Scientist: The target is 7,8-dihydroneopterin aldolase from Flavobacteriales.

Target sequence: MGIVKVTDLLVYGYHGCLKEEAVIGSEYLINIKAWTNIEKAAASDSLADAVDYVLLSDIAKNEMKKRANLLENVVERIITESFKACANIKKLKVCLAKLNPPTNSDAKSVSVSLTRKSK

Starting minibinder: NELKEKLKVFTKEALIIAEEMAKTGKDLTSEFEELIEKNGPVGKFFEPYYYYFVKKKPKNRKKRAKLLVKALKLWQKRLQ

The two are predicted to dock like this:
């Protein structure tokens, strides 16, 4: 069992409950961690046995284009679509962080993280 | 639409203040606060960004103002 990662994928999006957010948008960082049988892919040298990190990145970017009120909604979609697209994922963690959020606090980011096993 | 135009105008005015602060290091917090107050909901939306980049730690005013300029220019580009 090994890990394939997408680290600090920077994506611009328009998520949030405030109408100003839907117009002006924000920067987001996405971190994806996929547990998979690295040894099998290493032995075969075949993409069919691997987790394709380009595919994971493209899924995340595509779901980010679909505006949502809640980051939880976006993370759920990224997880669901990733499992649909890649059967080799055994466990998947996705963290979506909104940078410089419009909060009353001095937070650099707010984030939602979800981990799901394939079964 | 009306909100987008208000955000364009606000962003332009905020950028003028932020660029001067970034260039000079001068304390322009009163000018930011006046801009925020006069712009109702748009100003209120901006207030956390103002606190984060400008008011929280005034020691590094030039450096933080440069970061705010970068953020406002991104907004300006996205509001086109």
């Amino acid at each position: 069992m090994g890990i394939v990662k997408v680290t600090d994928l920077l994506v611009y999006g328009y998520h949030g409950c405030l109408k100003e957010e839907a117009v002006i948008g924000s920067e987001y960082l996405i971190n994806i961690k996929a547990w998979t049988n690295i040894e099998k892919a290493a032995a075969s040298d075949s993409l069919a046995d691997a987790v394709d990190y380009v595919l994971l990145s493209d899924i995340a970017k595509n779901e980010m284009k679909k505006r949502a009120n809640l980051l939880e909604n976006v993370v759920e979609r990224i997880i669901t679509e990733s499992f649909k697209a890649c059967a080799n994922i055994k466990k998947l963690k996705v963290c979506l962080a909104k940078l410089n959020p419009p909060t009353n606090s001095d937070a650099k980011s707010v984030s939602v993280s979800l981990t799901r096993k394939s079964k | 639409n009306e909100l987008k135009e208000k955000l364009k105008v606000f962003t332009k005015e905020a950028l003028i203040i932020a660029e001067e602060m970034a260039k000079t290091g001068k304390d322009l917090t009163s000018e930011f606060e006046e801009l925020i107050e006069k712009n109702g909901p748009v100003g209120k939306f901006f207030e956390p960004y103002y606190y984060y980049f400008v008011k929280k730690k005034p020691k590094n005013r030039k450096k933080r103002a440069k970061l705010l300029v970068k953020a406002l220019k991104l907004w300006q580009k996205r509001l086109q």

Colleague: All structures and binding effects here are computed, not measured.

Scientist: The first trial puts tryptophan in place of the binder's Phe45, on helix 3, which lies against target Leu18, Glu20, Glu21, Ile24 and Pro102. What happens?

Colleague: Predicted binding is essentially unchanged, so the parent stays. Trp45 keeps only Glu20 and Ile24, and binder Tyr52 loses target Lys108. The larger ring apparently adds nothing useful.

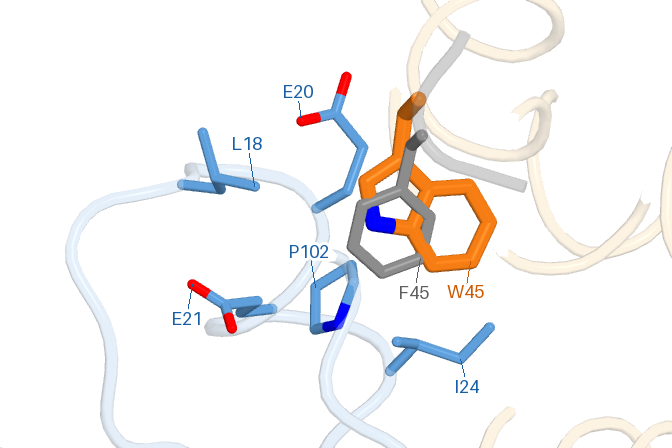
Tryptophan in place of Phe45 near target Leu18, Glu20, Glu21, Ile24 and Pro102, with the old side chain gray, the new orange and target residues blue. Dashes in these pictures mark polar contacts in a single prediction; the text counts only contacts that most of the models share.

Scientist: What about glycine in place of Lys56, a loop residue salt-bridged to target Asp106?

Colleague: The modelled interaction gets weaker, and no reliable pose emerges. Glycine cannot supply the charge pairing and may also loosen the loop.

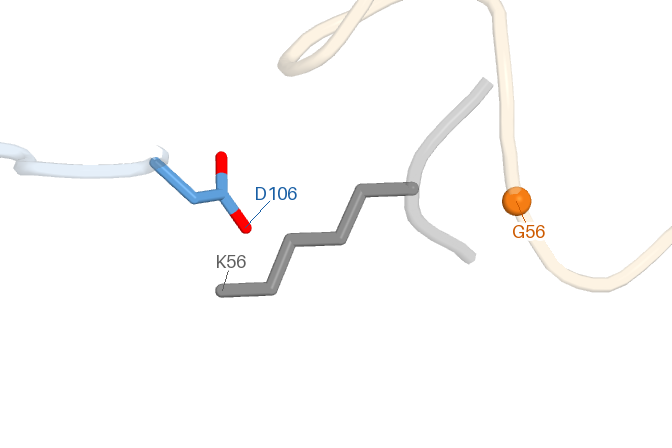
Glycine in place of Lys56 near target Asp106, overlaid on the parent's pose.

Scientist: Next come isoleucine in place of Leu7, leucine in place of Phe45 and proline in place of Tyr49. Leu7, on helix 1, touches target Val23, Phe45 covers the patch around Ile24, and Tyr49 meets Pro102 and hydrogen-bonds to Asn100's backbone.

Colleague: That ranks lower, with its placement uncertain. Proline could disrupt helix 3 and cannot make tyrosine's hydrogen bond, but no single change can be blamed.

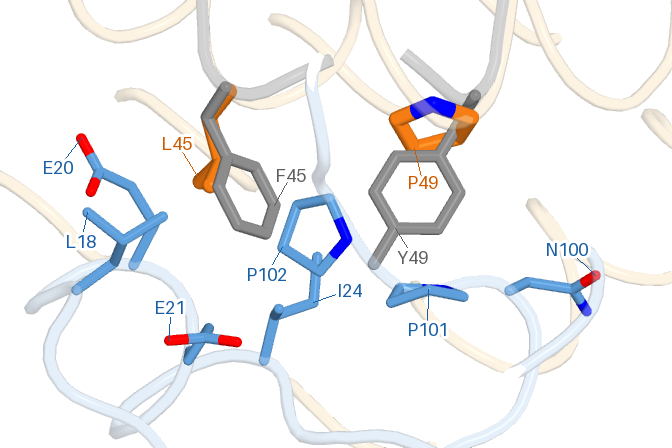
Leucine in place of Phe45 and proline in place of Tyr49, overlaid on the parent's pose near target Leu18, Ile24, Asn100 and Pro102.

Scientist: And tyrosine in place of Leu7, valine in place of Thr11 and histidine in place of Arg78? Leu7 meets target Val23, Thr11 grazes Ile24, and Arg78, on helix 4, rests against Tyr12.

Colleague: Predicted binding is reduced, with no dependable pose. Tyrosine might crowd Val23, though the effects cannot be separated.

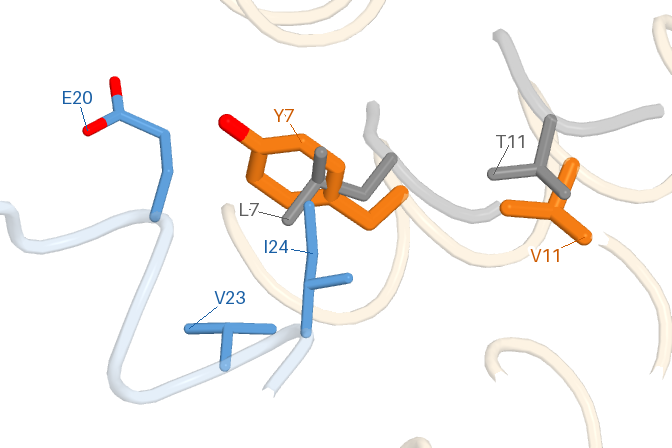
Tyrosine in place of Leu7 and valine in place of Thr11, near target Glu20, Val23 and Ile24.

Scientist: Suppose the only change beside target Tyr12 is phenylalanine in place of Arg78.

Colleague: It is inferior by the score, and the docking is unresolved. This site may prefer a side chain with polar groups to a purely hydrophobic ring.

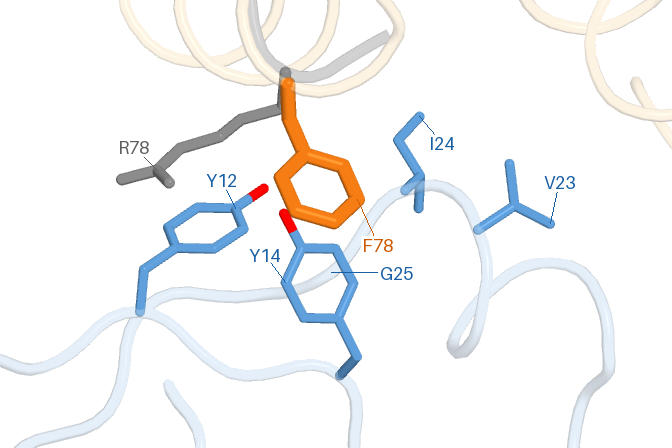
Phenylalanine in place of Arg78, overlaid on the parent's pose near target Tyr12, Tyr14 and Ile24.

Scientist: Pro41, on helix 3, only brushes target Glu20. How does lysine in place of Pro41 fare?

Colleague: It ranks about level, and the parent is kept. Lys41 also just brushes Glu20, forming no salt bridge, while binder Tyr52 loses target Lys108. Opposite charges nearby do not necessarily pair.

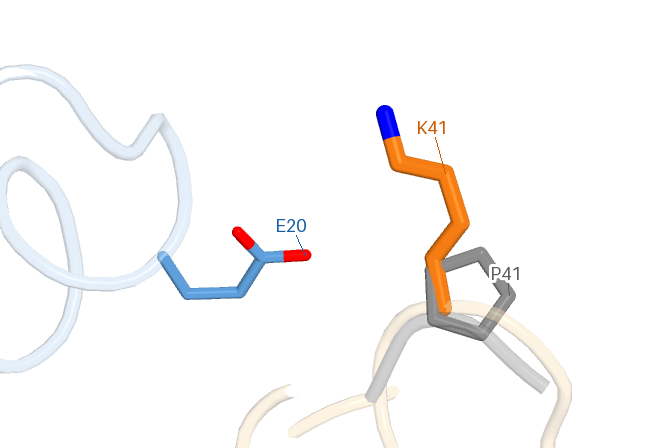
Lysine in place of Pro41, beside target Glu20.

Scientist: And serine in place of Pro41, at that same glancing contact?

Colleague: That is predicted to strengthen binding and becomes the parent. Ser41 hydrogen-bonds to target Glu20, probably because a short polar residue can offer the carboxylate a donor, which proline lacks.

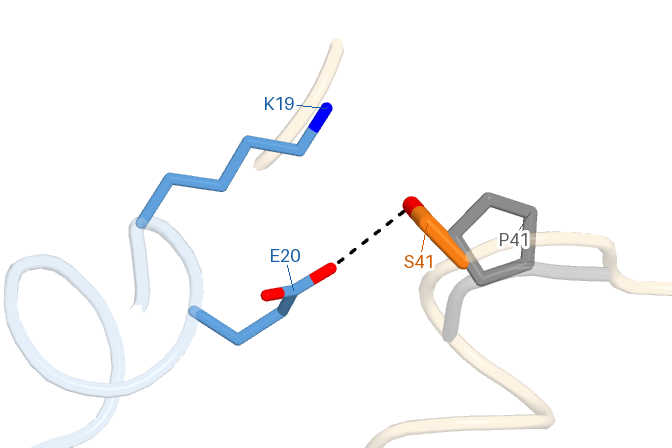
Serine in place of Pro41, near target Lys19 and Glu20.

Scientist: On helix 4, Leu74 sits against target Tyr12 and Glu27. What does isoleucine in place of Leu74 do?

Colleague: Predicted binding hardly moves, so leucine stays. Ile74 touches both only lightly, suggesting that snug packing here matters little.

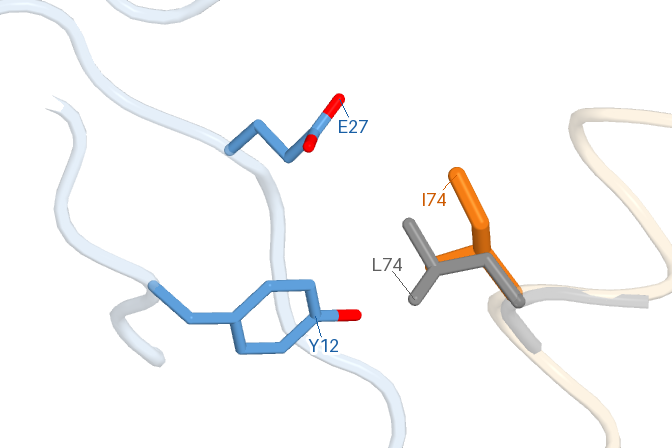
Isoleucine in place of Leu74, near target Tyr12 and Glu27.

Scientist: Now lysine in place of Pro48, which contacts the target loop at Pro102 and Thr103.

Colleague: The modelled interaction gets stronger, and this is the new parent. Lys48 lies against target Leu18 and Pro102, and its backbone hydrogen-bonds to that of Asn104. Binder Tyr51 gains target Asn104 and binder Arg64 a salt bridge to Asp106, while Tyr49 loses its bond to Asn100. Removing proline may let helix 3 settle against the loop, with lysine's long stem supplying packing.

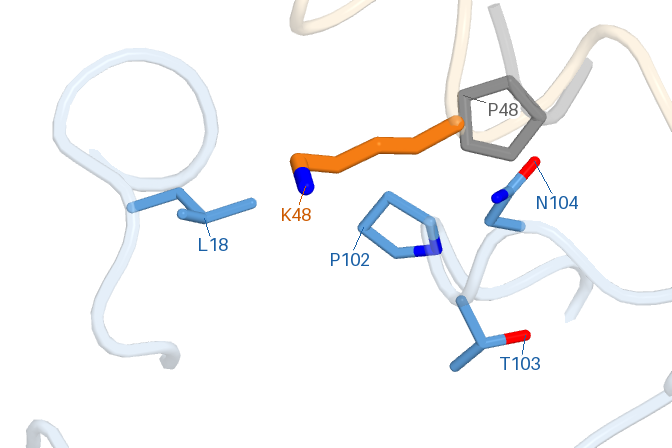
Lysine in place of Pro48, near target Leu18, Pro102, Thr103 and Asn104.

Scientist: What about tryptophan in place of Ser41, the hydrogen-bond partner of target Glu20?

Colleague: It ranks far lower and finds no convincing pose. The serine's bond is gone, and the rigid, bulky ring probably lacks room.

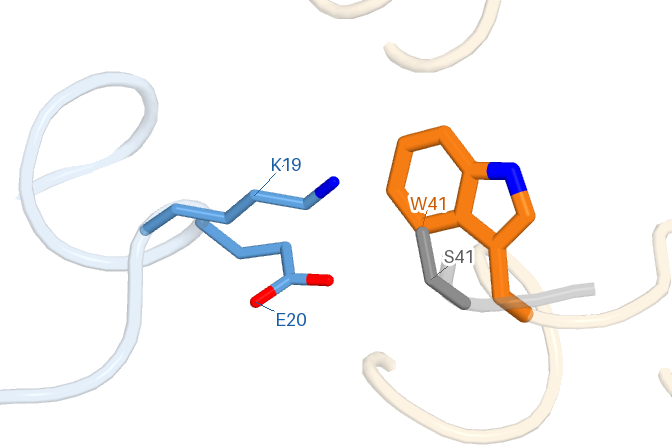
Tryptophan in place of Ser41, near target Lys19 and Glu20.

Scientist: Take serine in place of Tyr52, tyrosine in place of Lys57 and histidine in place of Arg78. Tyr52 touches target Asp106, Arg78 touches Tyr12, and Lys57, in a loop, has no lasting contact.

Colleague: Together they are predicted to weaken binding. Ser52 hydrogen-bonds to target Ser105's backbone, His78 keeps Tyr12, and Tyr57 stays clear. Binder Lys55 bonds to target Asn104's backbone, but Tyr51's contact with Asn104 and Arg64's salt bridge to Asp106 disappear. Those losses may outweigh the gains.

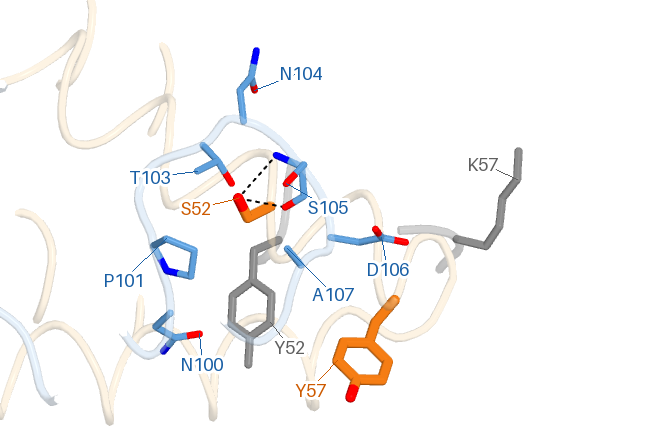
Serine in place of Tyr52 and tyrosine in place of Lys57, by the target loop including Asn104, Ser105 and Asp106.

Scientist: How about glutamate in place of Leu7, against target Val23?

Colleague: Predicted binding is greatly reduced, with no trustworthy pose. A carboxylate likely suits neither hydrophobic Val23 nor the nearby acidic Glu20.

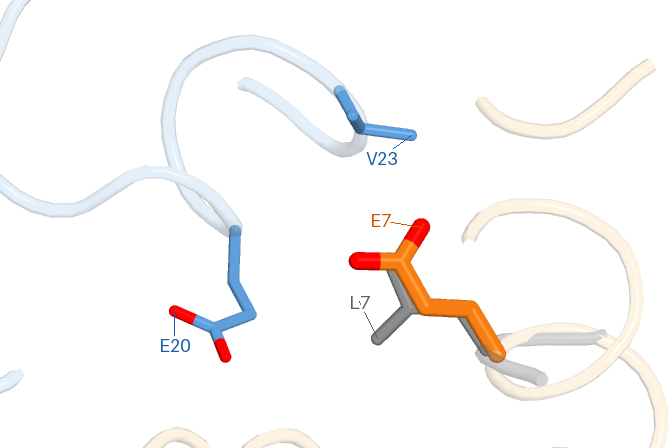
Glutamate in place of Leu7, overlaid on the parent's pose near target Glu20 and Val23.

Scientist: Consider serine in place of Tyr52 and histidine in place of Arg78, by target Asp106 and Tyr12 respectively, now with leucine in place of Ala71, a helix 4 residue without steady target contact.

Colleague: This is superior by the score, and all three carry forward. Ser52 bonds to target Ser105's backbone, His78 keeps Tyr12, and Leu71 remains off the interface. Binder Phe45 loses target Pro102 and Tyr51 loses Asn104, but Arg64's salt bridge survives. The earlier combination had Tyr57 and lacked Leu71, so either difference could matter. The contacts don't settle it.

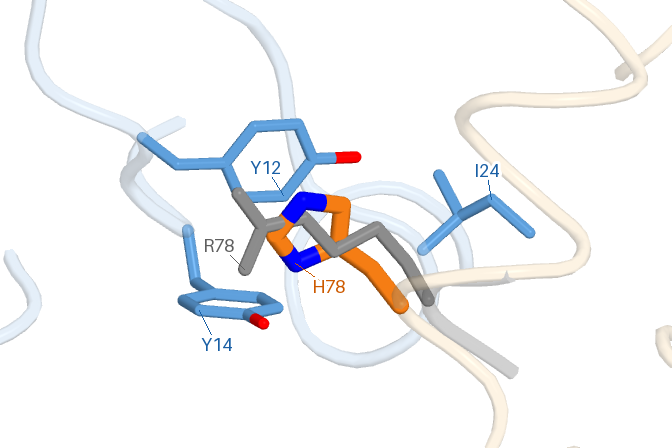
Histidine in place of Arg78, near target Tyr12, Tyr14 and Ile24.

Scientist: In this parent, Ser41 only skims target Lys19 and Glu20. What of valine in place of Ser41?

Colleague: Predicted binding is about the same, so serine remains. Val41 grazes Glu20. With the hydrogen bond already faded, another small residue seems to serve equally well.

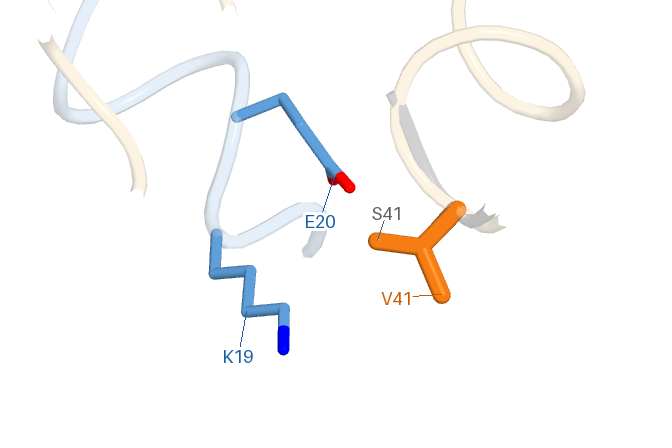
Valine in place of Ser41, near target Lys19 and Glu20.

Scientist: Leu67, on helix 4, has no consistent target contact. And arginine in place of Leu67?

Colleague: Predicted binding is improved, making this the parent. Arg67 hydrogen-bonds to target Asn100, and binder Leu7 gains contact with Glu20. Arginine's length and polar tip plausibly reach a partner that leucine cannot.

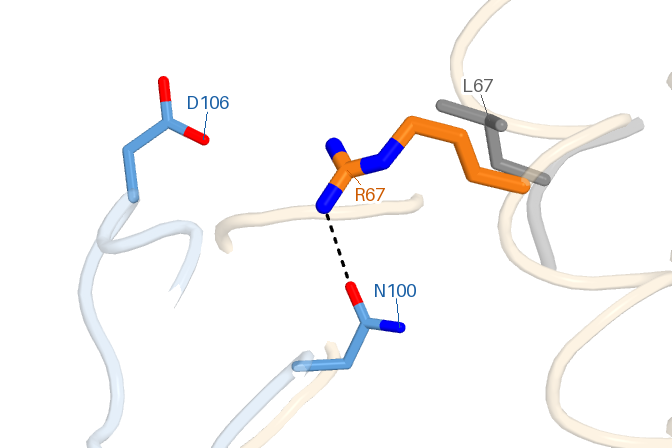
Arginine in place of Leu67, near target Asn100 and Asp106.

Scientist: What does isoleucine in place of Leu74 do in this background, where leucine rests on target Glu27?

Colleague: It ranks much the same and is not adopted. Ile74 meets target Tyr12 and Glu27, binder Tyr51 gains Asn104, and Ser52 bonds to Ser105's backbone, but Arg67 loses its bond to Asn100. These shifts may cancel.

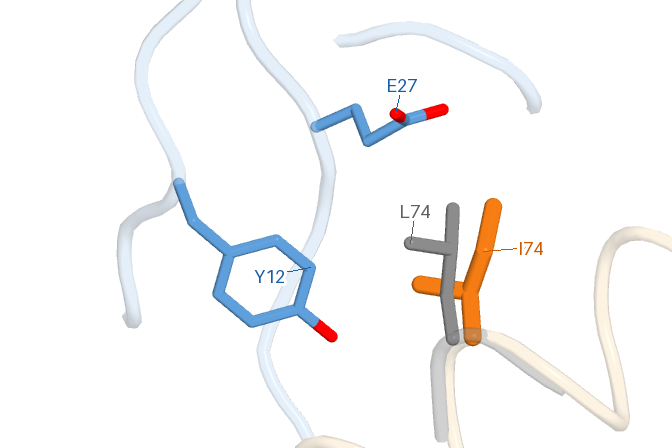
Isoleucine in place of Leu74, beside target Tyr12 and Glu27.

Scientist: Then histidine in place of Phe32, asparagine in place of Tyr51 and tyrosine in place of Lys57? Tyr51 lies against target Ser105, while Phe32, on helix 2, and Lys57 have no regular target contact.

Colleague: The modelled interaction gets weaker. Asn51 hydrogen-bonds to target Asn104, while His32 and Tyr57 stay away. Binder Ser41 regains its bond to target Glu20 and Phe45 regains Pro102, but Leu7 loses Glu20 and Phe53 loses Asn100. Binder Lys48 trades its backbone bond with Asn104 for simple contact. That rearrangement, or poorer internal packing without Phe32, could be responsible, but no change is isolated.

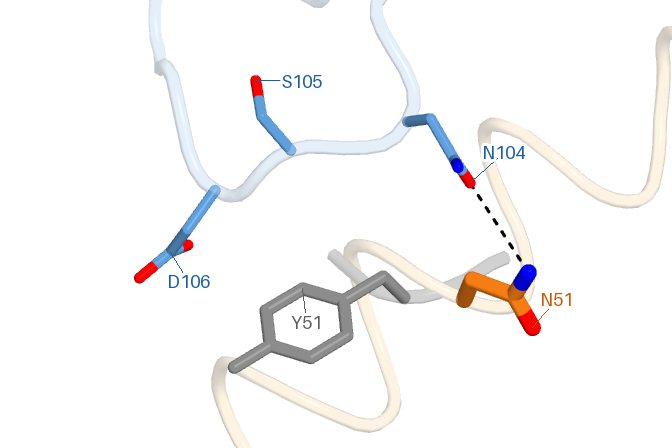
Asparagine in place of Tyr51, near target Asn104, Ser105 and Asp106.

Scientist: Which design ranks highest overall?

Colleague: The one carrying Ser41, Lys48, Ser52, Arg67, Leu71 and His78. It ranks far above the start, with a confidently predicted interface.

Its sequence is: NELKEKLKVFTKEALIIAEEMAKTGKDLTSEFEELIEKNGSVGKFFEKYYYSFVKKKPKNRKKRAKRLVKLLKLWQKHLQ

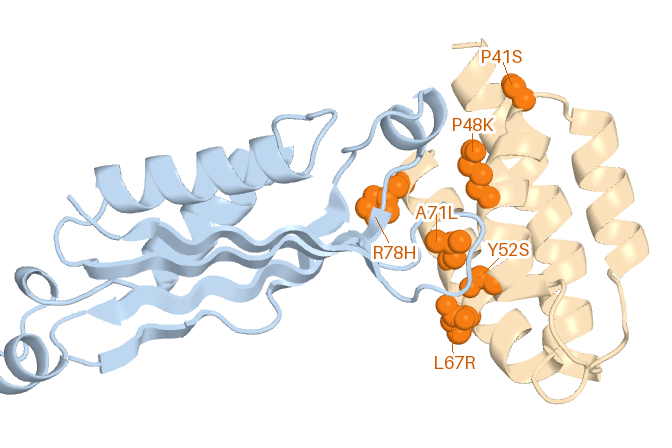
The final complex, with the target pale blue, the binder pale orange and side chains that differ from the start as orange spheres.

Scientist: What does this target want from a binder?

Colleague: The predictions favor hydrophobic cover around target Leu18, Val23 and Ile24, supplied by binder Leu3, Leu7, Phe45, Trp75, Leu79 and the stem of Lys4. Beside that, binder His78 meets target Tyr12, and position 74 accepts leucine or isoleucine near Glu27.

Along the target loop from Asn100 to Asp106, they favor packing mixed with polar bonds. Binder Tyr49, Tyr51 and Phe53 provide aromatic contact, and Lys48 offers a long stem and a backbone bond to Asn104. Binder Arg67 bonds to target Asn100, while Arg64 and Ser52 engage Asp106. A small residue suits binder position 41, near target Glu20.

The predictions argue most strongly against glutamate at binder position 7 and tryptophan at 41, and also against glycine at 56 and phenylalanine at 78. Proline at 49 and tyrosine at 57 are suspect, but appear only in combinations.